The target is a DUF2147 domain-containing protein from a Gammaproteobacteria bacterium.

Target sequence: MQPSRLRHVFIPAWVALGILASTPPPADAASPSPVGLWKTVDDKTGQARSHVRISEAAGVLTGRIELILELDKRDAKCLACSGEKKNQPITGMTILEGVRRHRSAMHWDGGNILDPNDGKVYRVRLTPQRDGRTLEVRGYLGPFYRNQYWVRVD

Starting minibinder sequence: MSGYFEGFDLEIEEARYLEDGTLRVRIYVSQEEFGIEARVYVDIKDDEVTSLKEESLTNNDVMEMEASEEVKEALKEIVRENV

All structures and effects on binding described here were computed, and none has been tested by experiment.

The first step, L52F+L57M+M63F+E66L, made the modelled interaction far weaker. In the starting binder, Leu52 of strand 5 lay against the target's Phe144, and Met63 of strand 6 against its Asp43, Lys44 and Arg146. The binder's loop residue Glu66 paired backbones with target Tyr145 and hydrogen-bonded to Asn147, whereas Leu57 had no steady partner. The variant could not be placed reliably, so the cause remained unclear, and the starting design stayed the parent.

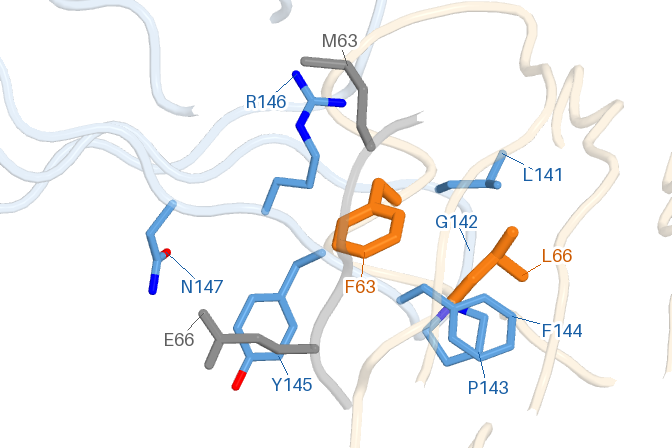
E66L and M63F are overlaid on the earlier pose near target Phe144, Tyr145, Arg146 and Asn147, with old side chains gray, new ones orange and target residues blue. Dashes in these pictures mark polar contacts in a single prediction; the text follows the consensus of the predictions, so the two can differ.

E37K+E64Q+S68M+L75K also weakened the predicted interaction greatly. Binder Glu37, Glu64 and Ser68 had only grazed target Lys120, Arg146 and Tyr145, respectively, but Leu75 in the helix had rested on Phe144. Lysine there would put a charge in a nonpolar contact, a plausible cost, although no dependable pose emerged to confirm it.

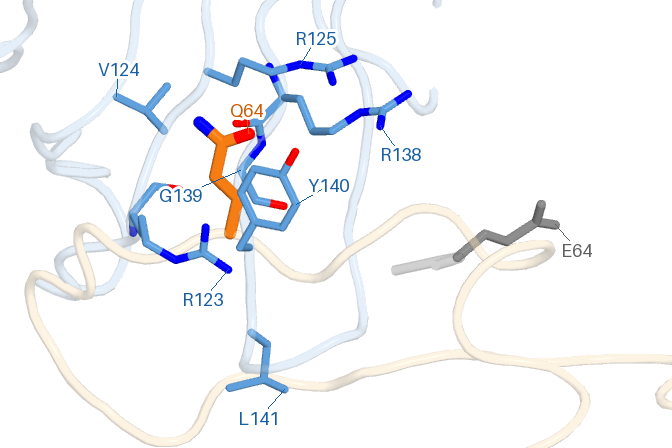
E64Q is overlaid on the earlier pose, with target Arg123, Arg125, Tyr140 and Leu141.

With L52I alone, the modelled interaction became much stronger, and this variant became the parent. Isoleucine met the target's Phe144 as leucine had, but its branch sits closer to the backbone, a shape well suited to strands. Nearby, binder Phe8 gained contact with target Leu141, Leu10 with Pro143 and Val29 with Phe144, while Phe5 left Phe144 and Glu66 lost its bond to Asn147. The isomer probably let the binder's sheet fit more closely around this hydrophobic stretch.

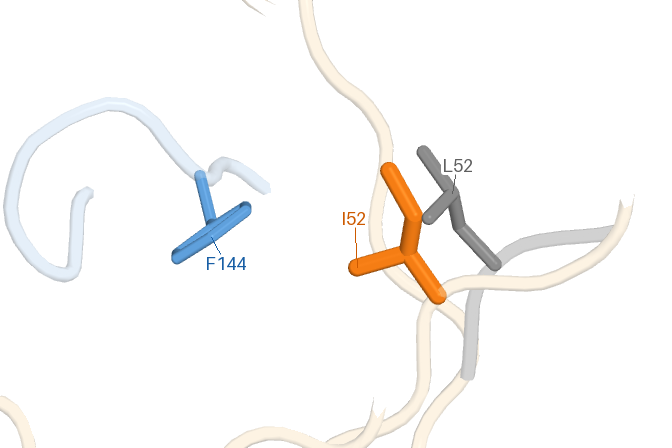
L52I is shown with target Phe144.

F8Y+G35E+M65L left the computed interaction essentially unchanged and was not kept. On binder strand 2, Tyr8 preserved phenylalanine's contacts with target Leu141 and Gly142, and on strand 4 the new Glu35 just reached Ser82. Loop residue Met65 had touched Leu141, Phe144, Tyr145 and Arg146, of which leucine retained only Phe144. As the binder shifted, its Phe34 replaced Ile36 against target Val121, so gains and losses may have cancelled.

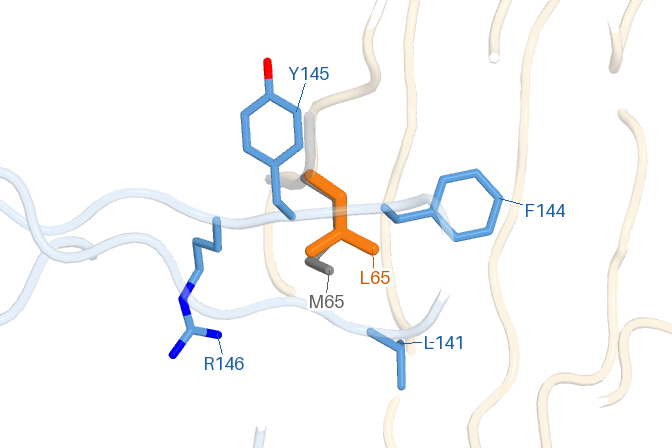
M65L is shown in superposition with target Leu141, Phe144, Tyr145 and Arg146.

A weaker modelled interaction followed L10F+A38L+E64R+E66Q. The binder adopted a different pose, in which Phe10 lost leucine's contact with target Pro143, and Leu38 lay on Phe144 where alanine had met Leu141. The backbone pairing with Tyr145 passed from binder position 66 to Arg64, while Gln66 bonded to the backbone of Gly142 and Pro143. Larger side chains on the sheet may have forced this change of register, and the new hydrogen bonds evidently did not compensate.

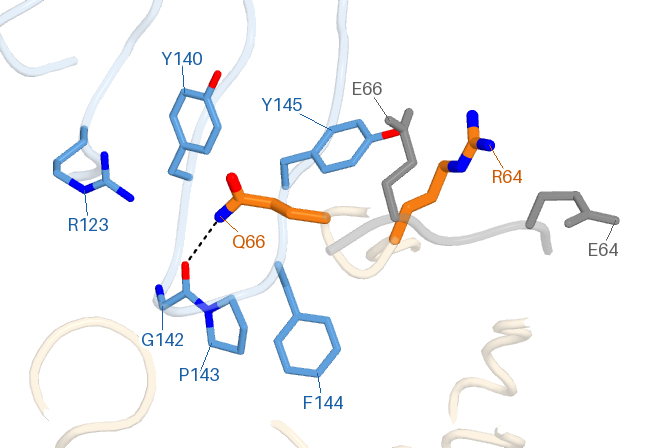
E66Q and E64R are shown in superposition with target Tyr140, Gly142, Pro143 and Tyr145.

The step F8Y+E54R+M65L strengthened the predicted interaction and supplied the next parent. Binder Tyr8 again lay on target Leu141 and Gly142, and Leu65 covered Phe144 and Tyr145. On strand 5, Glu54 had formed a salt bridge with target Lys120 and a hydrogen bond with Tyr122. Arginine gave up both but kept the contact with Leu141. In the shifted pose, binder Gly35 made a backbone hydrogen bond to Lys120, and Glu66 recovered Asn147. The same substitutions at 8 and 65 had been neutral alongside G35E, which suggests that Arg54 contributed, though it was never tried alone.

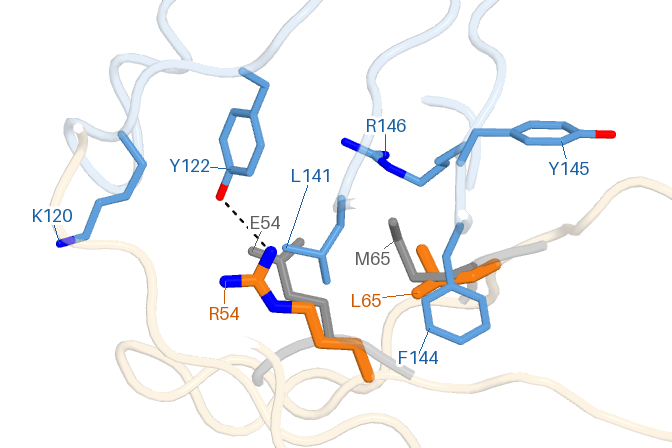
M65L and E54R are shown with target Lys120, Tyr122, Leu141, Phe144 and Tyr145.

After V29Y+I36L+A67P+L75I, the modelled interaction was far weaker. In the parent, Val29 of strand 3 touched target Leu141, Ile36 touched Tyr122 and Leu75 touched Phe144, while Ala67 skimmed Pro143 through Tyr145. Tyrosine might have crowded the sheet, or proline distorted the backbone-pairing loop, but without a credible pose these explanations could not be separated.

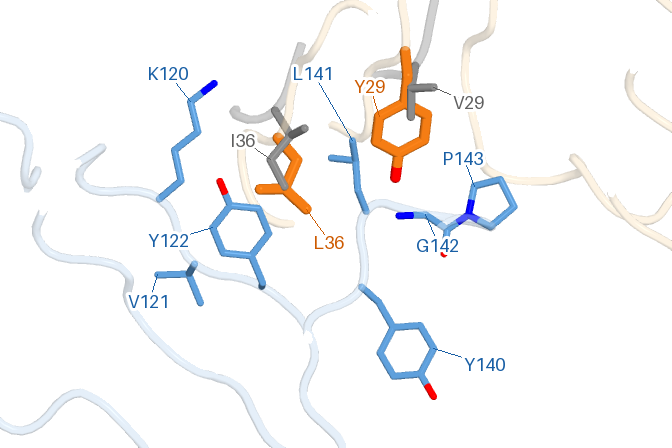
I36L and V29Y are shown with target Tyr122, Tyr140 and Leu141.

F5L+V40A+L65Q likewise produced a large drop in predicted strength. Binder Leu5 still met target Pro143, and Ala40 and Gln65 still reached Phe144, with Gln65 exchanging Tyr145 for Arg146. The binder slid, however, taking its Tyr8 and Val29 off Leu141 and its Leu10 off Pro143. A smaller side chain at 40 and a polar one at 65 probably made a poorer enclosure for the ring of Phe144.

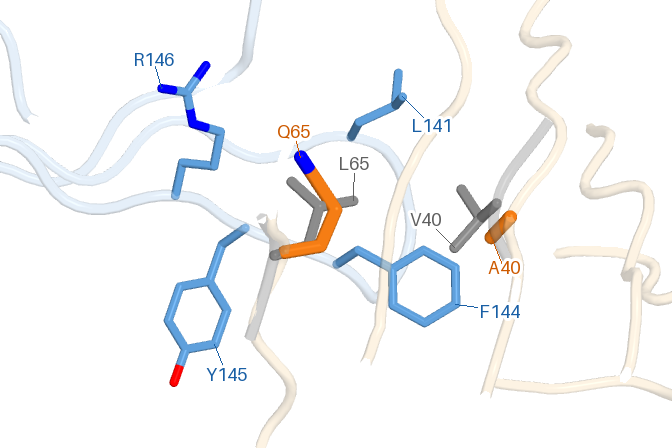
L65Q and V40A are shown with target Leu141, Phe144, Tyr145 and Arg146.

The computed interaction held about level with G3D+F5D+E66G, and the parent was retained. On strand 1, Asp3 lost glycine's faint contact with target Arg123, and Asp5 stayed against Pro143. Gly66 gave up the packing on Tyr145 and the bond to Asn147 but preserved the backbone pairing with Tyr145. The side chains at binder positions 5 and 66 thus seemed dispensable, although new contacts from binder Tyr4 to target Asp109 and from Phe34 to Arg123 may have masked a cost.

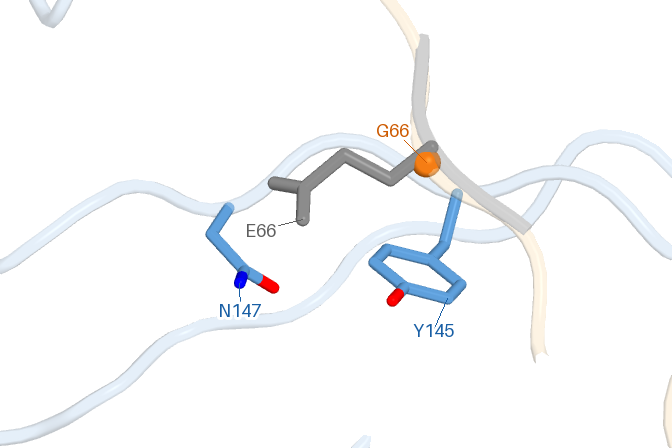
E66G is shown with target Tyr145 and Asn147.

I52E by itself made the modelled interaction much weaker. Isoleucine had lain against target Phe144, whereas glutamate found no steady partner and the binder took up a different pose. A carboxylate is costly to bury against an aromatic face, so this position appeared to need a nonpolar side chain.

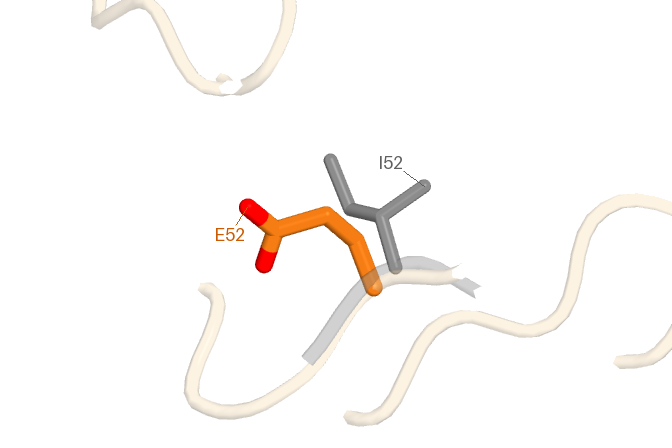
I52E is shown in superposition, with no target residue drawn.

Y4R+F5T+Y8P+R54T weakened the predicted interaction. The binder's Tyr4 and Phe5 had touched target Tyr140 and Pro143, respectively, and their replacements held neither. Pro8 kept Gly142 but lost Leu141, which Thr54 still reached. Removing three aromatic rings stripped away packing surface, and proline, which has no backbone NH, may also have disturbed strand 2.

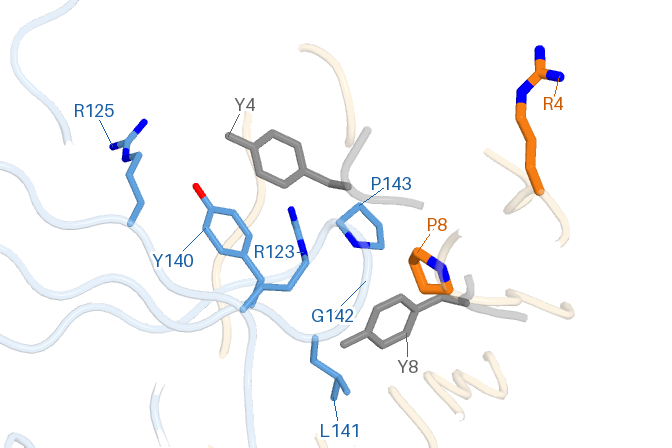
Y8P and Y4R are shown with target Tyr140, Leu141, Gly142 and Pro143.

The modelled interaction weakened sharply with Y4W+F5I+A38W+E66V. Binder Trp4 moved from target Tyr140 to Gly142 and Pro143, Ile5 lost Pro143, and Trp38 met Phe144 instead of Leu141. Val66 paired its backbone with Pro143 rather than Tyr145. This resembled the earlier variant containing A38L, suggesting that bulk at binder position 38 pushes the partners out of register, although position 66 changed in both variants too.

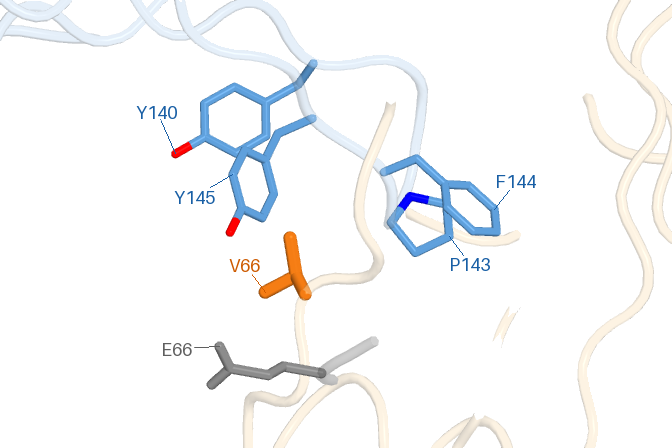
E66V is shown in superposition with target Tyr140, Pro143, Phe144 and Tyr145.

Y8F+I52L+M63E+A67E gave a far weaker computed interaction, with no reliable pose. Two substitutions restored starting residues, undoing the favorable isoleucine beside target Phe144. The others introduced acids at binder Met63, which had lain along target Arg146, and at Ala67, on the edge of Pro143 and Phe144. Any attraction between Glu63 and Arg146 was apparently insufficient.

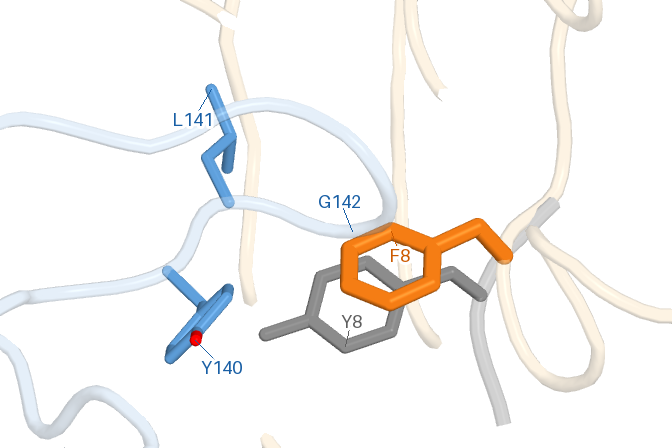
Y8F is overlaid on the earlier pose, with target Tyr140, Leu141 and Gly142.

G35H+V40M+M63S also left the modelled interaction much weaker. In the parent, Gly35 had bonded through its backbone to target Lys120, Val40 had touched Phe144, and Met63 had touched Arg146. Methionine may have been too long for position 40, or serine too short for 63, but the variant's placement was too uncertain to tell.

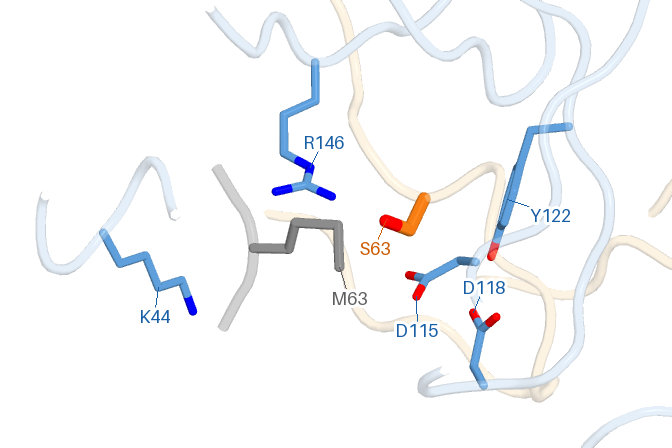
M63S is overlaid on the earlier pose, with target Lys44, Asp118, Tyr122 and Arg146.

A67E, now on its own, greatly weakened the predicted interaction. The binder's alanine had only brushed target Pro143, Phe144 and Tyr145, yet glutamate held none of them and the pose changed. The loop probably passes too close to this largely nonpolar surface to accommodate a longer, charged group. This substitution could also account for much of the loss in the earlier combination that contained it.

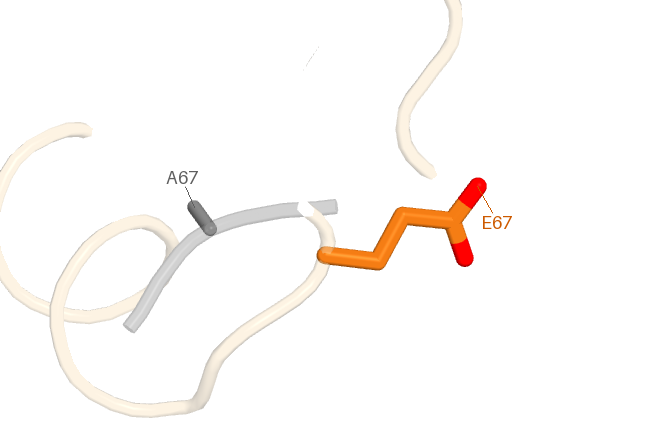
A67E is shown in superposition, with no target residue drawn.

With Y8F+L65A+E66Q, the modelled interaction was again far weaker. Binder Phe8 and Gln66 reproduced the contacts of their predecessors, but Ala65 lost target Phe144 and barely reached Tyr145 and Arg146. The pose shifted, drawing binder Leu10 off Pro143 and Ala38 off Leu141, and bringing Arg54 near the like-charged target Arg146. The missing leucine bulk is the likeliest cause, though it was not isolated.

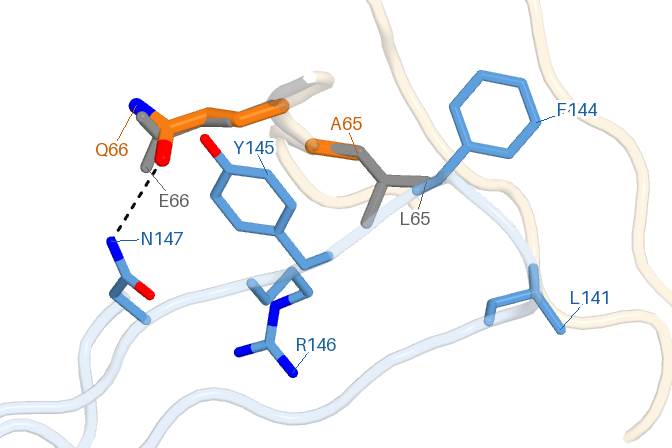
E66Q and L65A are shown with target Phe144, Tyr145, Arg146 and Asn147.

G3M+Q31N+G35E+S56N made the predicted interaction stronger and became the parent. Binder Met3, Asn31 and Asn56 had no steady contact with the target, and Glu35 kept glycine's backbone bond to Lys120. The pose shifted, adding a contact between binder Phe5 and target Gly142. These contacts do little to explain the gain. Replacing two flexible glycines may have steadied strands 1 and 4.

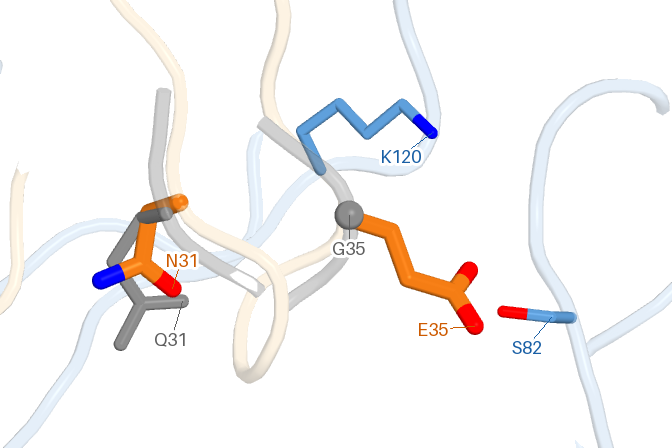
G35E and Q31N are shown with target Ser82 and Lys120.

V29I made no appreciable difference to the modelled interaction and was not carried forward. The longer side chain kept target Leu141 and also reached Phe144. Binder Ala67 gained contact with that ring while Leu10 lost it, so the extra carbon seemed merely to redistribute the packing.

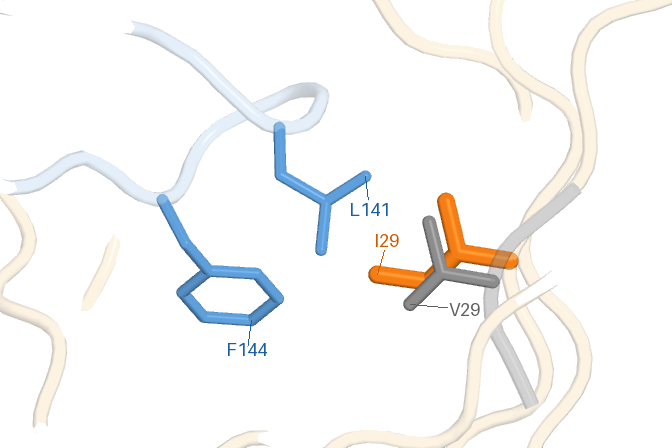
V29I is shown with target Leu141 and Phe144.

The best design carried G3M+F8Y+Q31N+G35E+L52I+E54R+S56N+M65L, and its modelled interaction was far stronger than that of the starting binder.

Final sequence: MSMYFEGYDLEIEEARYLEDGTLRVRIYVSNEEFEIEARVYVDIKDDEVTSIKRENLTNNDVMELEASEEVKEALKEIVRENV

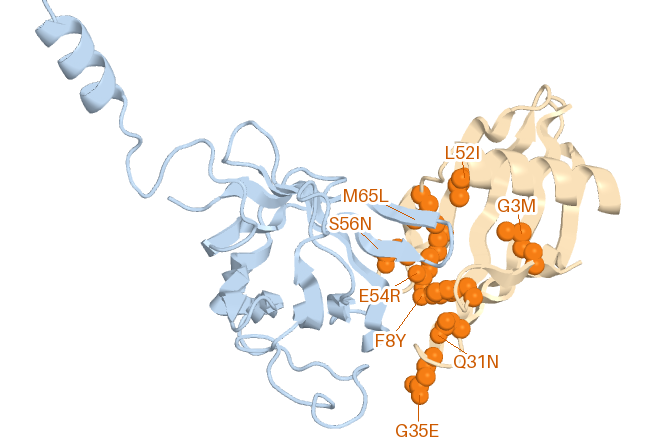
The final complex is shown with the target pale blue, the binder pale orange and the side chains that differ from the start as orange spheres.

For this target, the predictions favor a closely fitted nonpolar surface around its Leu141, Gly142, Pro143 and Phe144. In the best design, Phe144 was surrounded by binder Leu10, Val40, Val42, Ile52, Leu65 and Leu75. The clearest preference was at position 52, where isoleucine surpassed leucine and glutamate was strongly disfavored. Target Leu141 was best served by an aromatic ring at binder position 8, valine or isoleucine at 29 and a small residue at 38, with Arg54 alongside, which finally also hydrogen-bonded to Tyr122. Binder Phe5, Leu10 and Val71 covered Pro143.

At the margins, the models favor keeping the backbone bonds from binder position 66 to target Tyr145 and from 35 to Lys120, both of which tolerated either glycine or glutamate. Binder Phe34, Ile36 and Met63 added packing on target Val121, Tyr122 and Arg146, respectively. The substitutions most clearly to avoid are acids at binder positions 52 and 67. Evidence from combined substitutions also argues against bulk at 38, small or polar residues at 65, a charge at 75 and proline at 8 or 67.